Client: My target is a DUF7344 domain-containing protein from Halosimplex. Its mostly helical site mixes acidic side chains with aromatic ones, so a binder must satisfy charges while covering greasy rings. How can my nanobody do both?

Target: MTVDDEDELDTAFELLADRRRRAVVEFLRAAPRGALELPALVDAVATECEADPDALASSLHHRHLPKLDDAGVVEFDREEGVVSYDSHPLVERCLDVAQSYRSDQWMHRSSKSD

Starting nanobody: DVQLVESGGGSVQAGGSLRLSCAASGKNFGTYLMGWFRQAPGKEREGVAAGAFALGTTYYADSVKGRFTVSLDNAENTVYLQMNSLKPEDTALYYCAALRSALSGSSRAEDYDYWGQGTQVTVSS

Backbone model:
Amino acid sequence: MTVDDEDELDTAFELLADRRRRAVVEFLRAAPRGALELPALVDAVATECEADPDALASSLHHRHLPKLDDAGVVEFDREEGVVSYDSHPLVERCLDVAQSYRSDQWMHRSSKSD
Amino acid sequence: DVQLVESGGGSVQAGGSLRLSCAASGKNFGTYLMGWFRQAPGKEREGVAAGAFALGTTYYADSVKGRFTVSLDNAENTVYLQMNSLKPEDTALYYCAALRSALSGSSRAEDYDYWGQGTQVTVSS
């Protein structure tokens, strides 16, 4: 494993160490065309994380979405107020493991595309 | 808070079909994990099926996979459990439950926040 591979791992783990950022990516992955308007994303994540919607909207707009955007995981179009998922294989694999850990009794999971 | 009301239970012969409904009142639960559980006499409550409909994901216990289908009617704020090819072993009190964390995918009853009163399903030989 090279130094560049270790840096990618460090980045992925840091991005995913926050429950809010994990929820953002998962809801975007499931959304039609991989995109949601910011208000809809805030509502879904606030419900998921039991967070105050106003505080969450501020932290997503100013901290979490820029962080995900800078890492190339999402694209945040501030003019249109739309957030879209930009496919990231390492982040996807990490999230799949996390989901498997949380849900071990169910035999199979139906996918949206299948 | 969310209030859940099940309906559609009844008696049916083996091989038959029933459709259970779970009407939610109050808040929109489209971003919740909506689970169906059942409890037969003398047995522990067990997870049957669940839907994280905002994520396009559904879950089924091995014993019902291929026979039961969970779905959502957003317009009516109602979750359904379609039960086909029913067996006497499916006889139980069926409960609808809701969990705020859609991403959890939990099959454990103790994780769910809201519960309905239950509707009886009886399958005779």

Consultant: Every outcome here is a prediction drawn from modelled complexes, not a measurement. Numbering is sequential along each chain, rather than by an antibody scheme. Mutations are always in the binder, and each trial is compared with the running best.

Client: In CDR3, are lysine in place of Arg100, arginine in place of Ser104 and asparagine in place of Gly105 neutral together?

Consultant: No, they are predicted to be very detrimental. Originally, Arg100 pairs with target Glu50, Ser104 grazes target Glu48 and Arg102, and the Gly105 backbone hydrogen-bonds to target Trp106. The variant has no reliable placement, and no single mutation can be blamed.

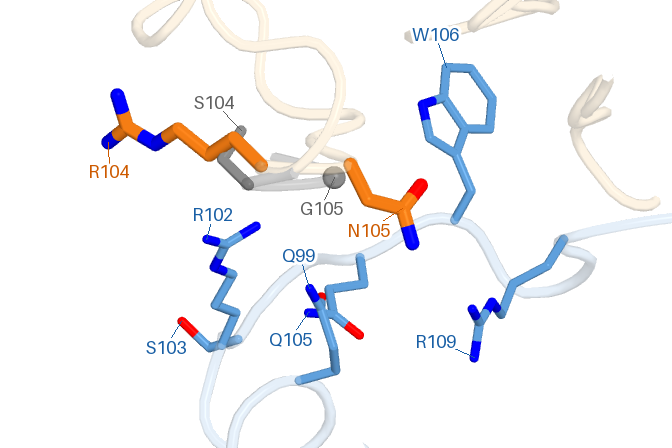
Arginine in place of Ser104 and asparagine in place of Gly105 near target Arg102 and Trp106, with old side chains gray, new ones orange and target residues blue. Here and below, any dashes link polar atoms that lie close in one sampled model; the text follows the consensus of the predictions, so the two can differ.

Client: Does histidine in place of Ala102, in CDR3, leave predicted affinity intact?

Consultant: No, predicted affinity drops sharply. Alanine's backbone hydrogen-bonds to target Glu48, while the histidine variant finds no convincing fit. A ring may be too bulky for that close approach.

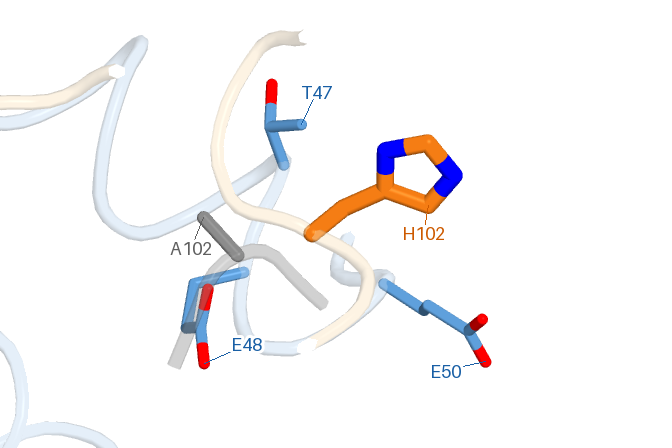
Histidine in place of Ala102, near target Thr47, Glu48 and Glu50.

Client: Would aspartate in place of Leu99, lysine in place of Arg100 and tyrosine in place of Arg108, all in CDR3, be expected to raise or lower binding?

Consultant: Raise it greatly, the predictions say, making this the running best. Position 99 has no lasting target contact either way, and Lys100 preserves the salt bridge to target Glu50. Tyr108 brushes target Gln105 and Arg109, where arginine made no stable contact. The binder shifts, bringing its Tyr59 against target Arg102. These modest changes don't fully explain the gain, and the credit can't be divided.

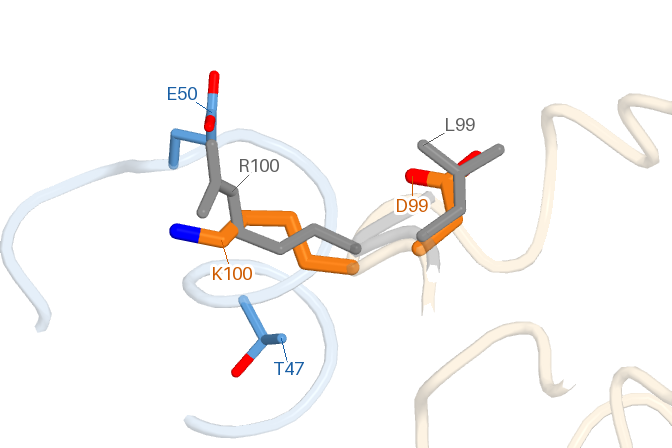
Aspartate in place of Leu99 and lysine in place of Arg100, with target Thr47 and Glu50.

Client: Is glycine in place of Ser107, in CDR3, expected to increase affinity?

Consultant: No, a decrease is expected. Serine rests against target Trp106, whereas glycine only skims it and its neighbors. Removing the side chain probably costs packing and loosens the loop.

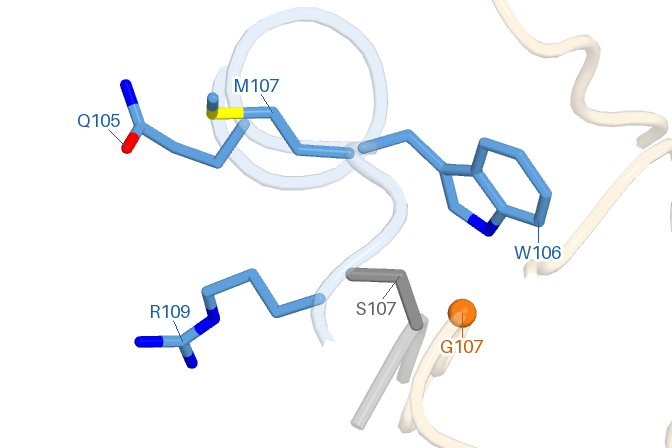
Glycine in place of Ser107, near target Trp106 and Met107.

Client: With glycine in place of Tyr59, arginine in place of Lys100 and tyrosine in place of Gly105, is the binder predicted to be less sticky?

Consultant: Yes, far less in the prediction, with no dependable binding position. In CDR2, Tyr59 hydrogen-bonds to target Gln99 and lies against target Arg102, Ser103 and Trp106. Losing that ring could hurt, as could crowding position 105. Arginine at 100 already pairs with target Glu50 in the starting design, so it seems less suspect.

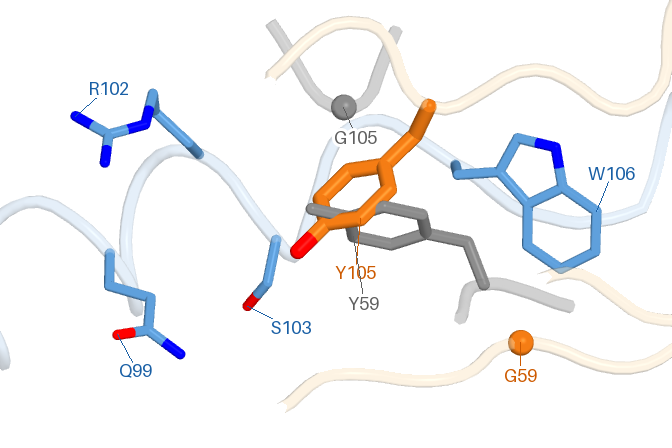
Glycine in place of Tyr59 and tyrosine in place of Gly105, near target Gln99, Arg102 and Trp106.

Client: Is phenylalanine in place of Ser107 predicted to make a weaker binder?

Consultant: Yes, much weaker as modelled. Serine's contact with target Trp106 gives way to no credible complex. Aromatic rings can stack, but this spot apparently suits a small side chain better than a large one or none.

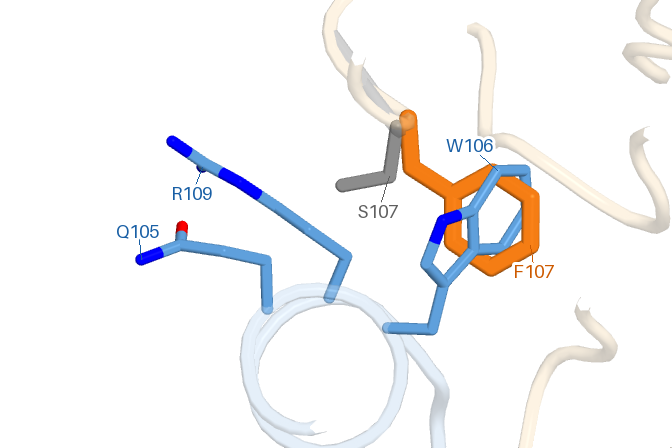
Phenylalanine in place of Ser107, overlaid on the earlier pose near target Gln105, Trp106 and Arg109.

Client: Are threonine in place of Ala50, isoleucine in place of Ala54 and phenylalanine in place of Ser106 neutral?

Consultant: No, they are expected to be severely detrimental. In CDR2, Ala50 meets target Trp106 and Ala54 meets target Phe27, while Ser106 in CDR3 grazes the same tryptophan. With all three enlarged, the binder's placement is uncertain, perhaps through crowding.

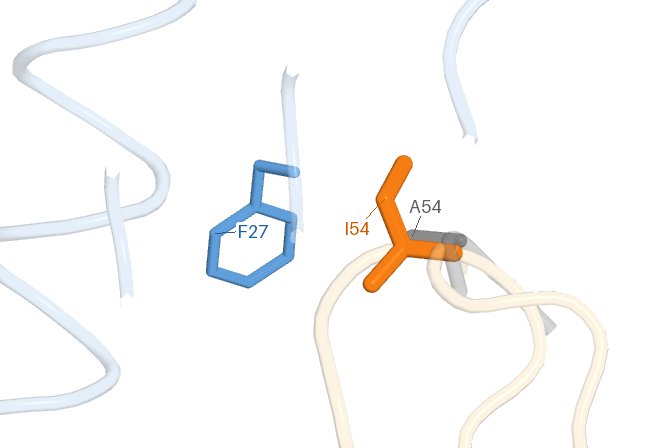
Isoleucine in place of Ala54, overlaid on the earlier pose beside target Phe27.

Client: Does asparagine in place of Thr31, in CDR1, leave computed affinity intact?

Consultant: Predicted affinity actually increases, and this becomes the running best. Threonine touches target Phe27 and Ala44. Asparagine gives up Phe27, keeps Ala44 and hydrogen-bonds to target Asp43. Its amide is a good donor for a carboxylate, which plausibly explains the gain.

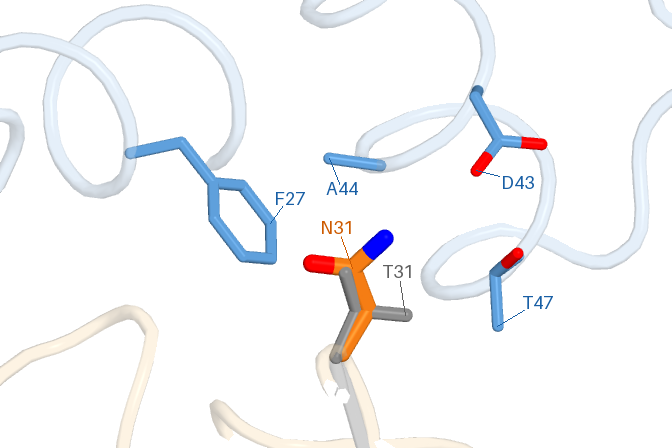
Asparagine in place of Thr31, with target Phe27, Asp43 and Ala44.

Client: Would aspartate in place of Ala54, glycine in place of Leu55 and phenylalanine in place of Leu103 be predicted to raise or lower binding?

Consultant: They are expected to lower it greatly, with no trustworthy pose. Ala54 and Leu55 in CDR2 cover target Phe27, which a charge and a glycine would do poorly. Leu103 in CDR3 nestles against target Ala23, Glu26 and Glu48, where a ring may not fit. Any of these could be responsible.

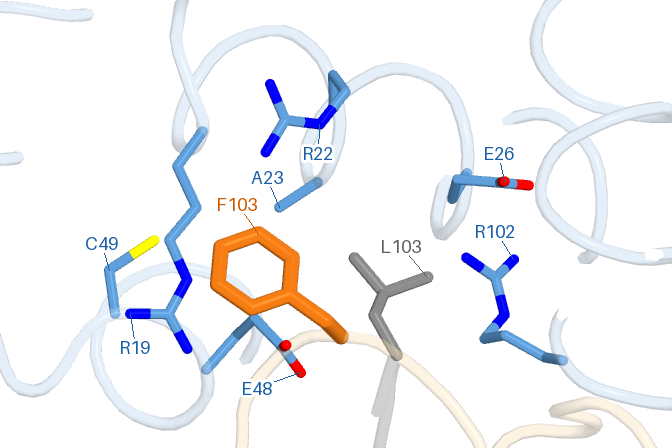
Phenylalanine in place of Leu103, overlaid on the earlier pose near target Ala23, Glu26 and Glu48.

Client: Is glutamate in place of Gly105 expected to increase affinity?

Consultant: No, a large decrease is expected. Glutamate forms a salt bridge with target Arg102, but the backbone hydrogen bond to target Trp106 disappears. The binder shifts: its Asn31 gains target Thr47, while its Tyr59 leaves target Arg102 and its framework Asp62 leaves target Met107. An ion pair seemingly cannot repay a disturbed fit.

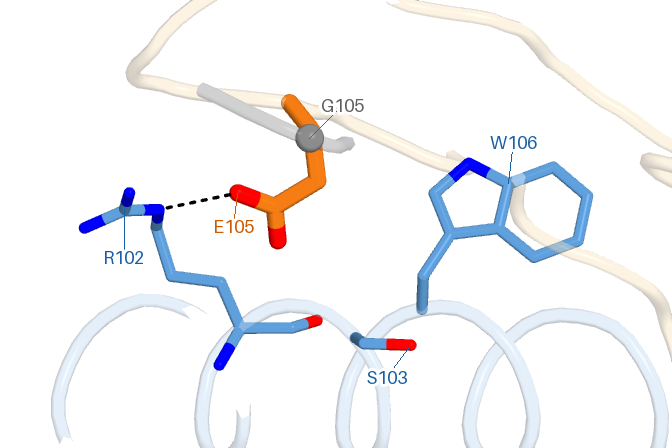
Glutamate in place of Gly105, with target Arg102, Ser103 and Trp106.

Client: With valine in place of Leu103, is the modelled binder less sticky?

Consultant: Yes, far less by prediction. Besides packing, Leu103 makes backbone hydrogen bonds to target Glu48 and Arg102, whereas the valine variant has no clear placement. Valine is hydrophobic too, but shorter and branched nearer the backbone, so shape probably matters.

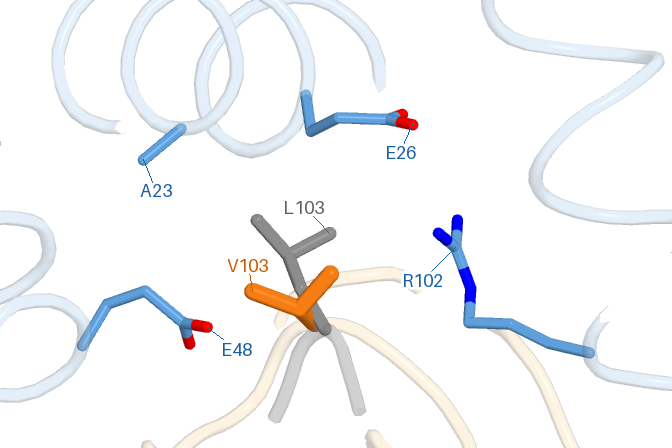
Valine in place of Leu103, overlaid on the earlier pose near target Ala23, Glu26, Glu48 and Arg102.

Client: Are isoleucine in place of Thr57, aspartate in place of Ser101 and asparagine in place of Ser107 expected to make a weaker binder?

Consultant: Yes, predicted binding is much weaker. Ile57 in CDR2 still touches target Gln99, and Asn107 still touches target Trp106. In CDR3, Asp101 pairs with target Arg19 but puts negative charge beside target Glu48, serine's hydrogen-bond partner. The binder's Asn31 also trades its bond to target Asp43 for contact with target Phe27. Repulsion is a plausible cause, though not isolated.

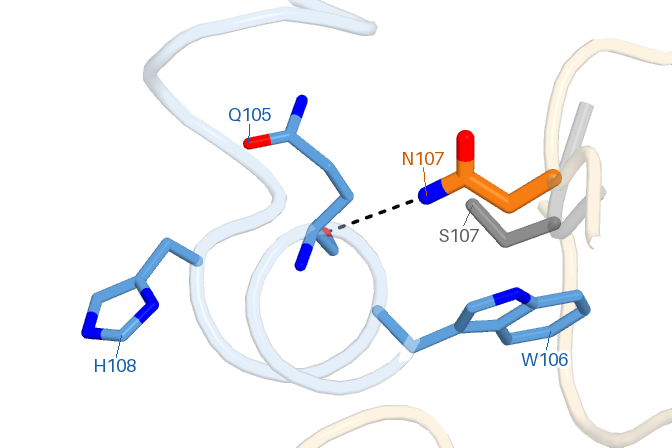
Asparagine in place of Ser107, near target Gln105, Trp106 and His108.

Client: Is glycine in place of Ser101 neutral?

Consultant: No, it is computed to be very detrimental, leaving no convincing complex. Glycine lacks a hydroxyl for target Glu48 and adds flexibility, suggesting that serine helps anchor the loop.

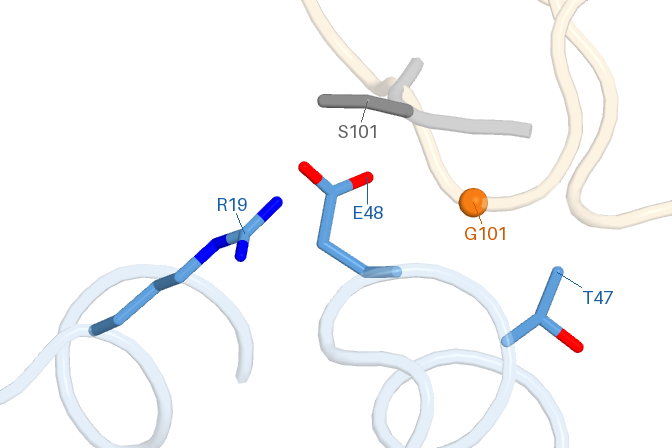
Glycine in place of Ser101, overlaid on the earlier pose near target Arg19, Thr47 and Glu48.

Client: Do proline in place of Ala54, arginine in place of Ser101 and serine in place of Gly105 leave predicted affinity intact?

Consultant: No, modelled affinity drops steeply, and the binder's position is unresolved. The original residues contact target Phe27, Glu48 and Trp106, respectively. Arginine complements Glu48 in charge but may be too long, and either other mutation could distort its loop.

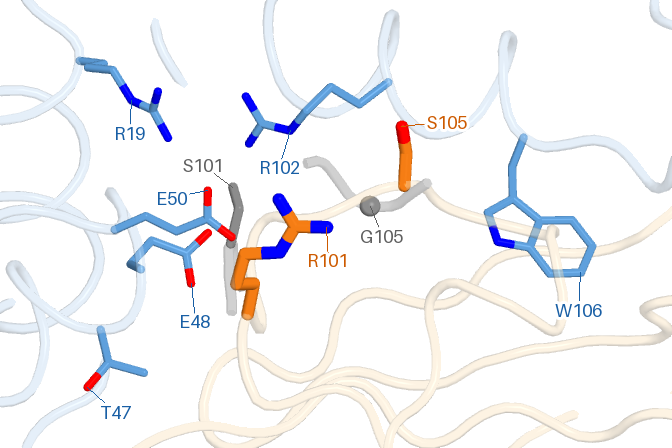
Arginine in place of Ser101 and serine in place of Gly105, near target Glu48, Arg102 and Trp106.

Client: Would phenylalanine in place of Tyr59, alanine in place of Gly105 and valine in place of Ser107 be expected to raise or lower binding?

Consultant: They are predicted to lower it substantially. Phe59 keeps target Ser103 and Trp106 but loses target Arg102 and, lacking a hydroxyl, the bond to target Gln99. Ala105 retains its backbone bond and touches target Arg102, while Val107 meets target Trp106 and Arg109. The missing hydroxyl may matter, but the mutations can't be separated.

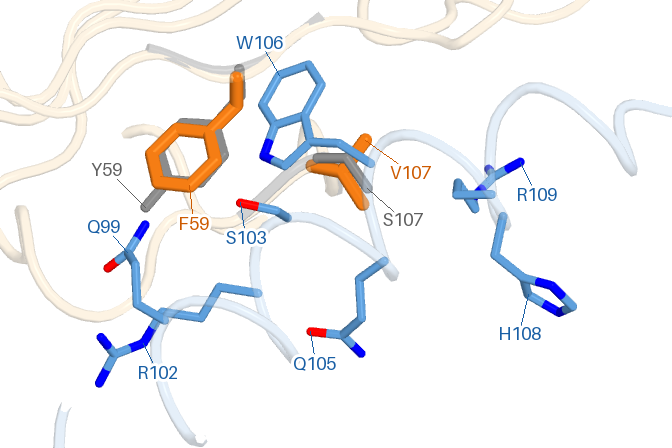
Phenylalanine in place of Tyr59 and valine in place of Ser107, with target Gln99, Trp106 and Arg109.

Client: Are threonine in place of Leu103, aspartate in place of Ser104 and methionine in place of Ser107 expected to increase affinity?

Consultant: No, a large decrease is expected, with no reliable pose. Threonine shares valine's shape, aspartate brings like charge toward target Glu48, and methionine adds bulk where serine meets target Trp106. Each could contribute.

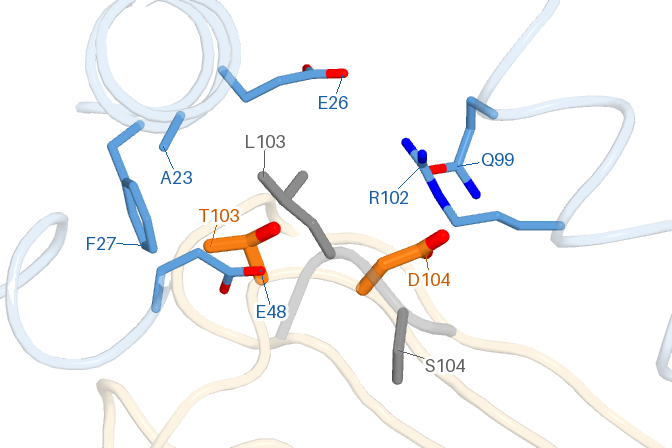
Threonine in place of Leu103 and aspartate in place of Ser104, overlaid on the earlier pose near target Glu26, Glu48 and Arg102.

Client: Which design is best overall?

Consultant: The one carrying Asn31, Asp99, Lys100 and Tyr108. It is predicted to bind far better than the start, with a confidently modelled interface.

Final nanobody: DVQLVESGGGSVQAGGSLRLSCAASGKNFGNYLMGWFRQAPGKEREGVAAGAFALGTTYYADSVKGRFTVSLDNAENTVYLQMNSLKPEDTALYYCAADKSALSGSSYAEDYDYWGQGTQVTVSS

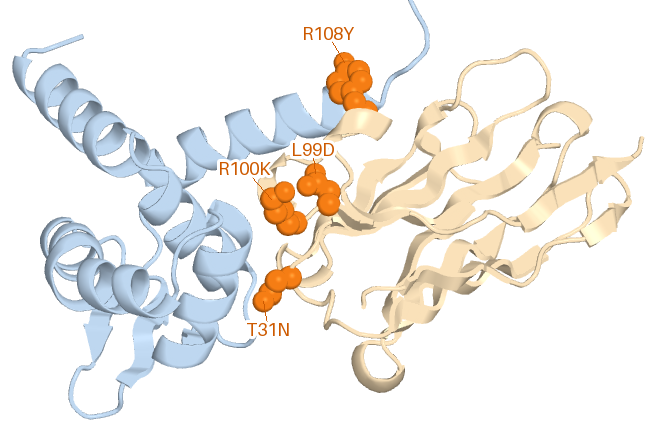
The final complex, with target pale blue, binder pale orange and side chains differing from the start as orange spheres.

Client: What does this target want from a binder?

Consultant: On its acidic side, the predictions favor asparagine at binder position 31 for target Asp43, a positive charge at 100 for target Glu50, and serine at 101 for target Glu48. They favor small Ala102 and the shape of Leu103, both bonding through their backbones, with Gly105 and Ser107 against target Trp106. Less directly, they support Tyr59 for target Gln99 and Trp106, and nonpolar Ala54 and Leu55 over target Phe27. They disfavor bulk at 102, 105 and 107, shortening Leu103, stripping the side chain from 101 or 107, and probably negative charge beside target Glu48.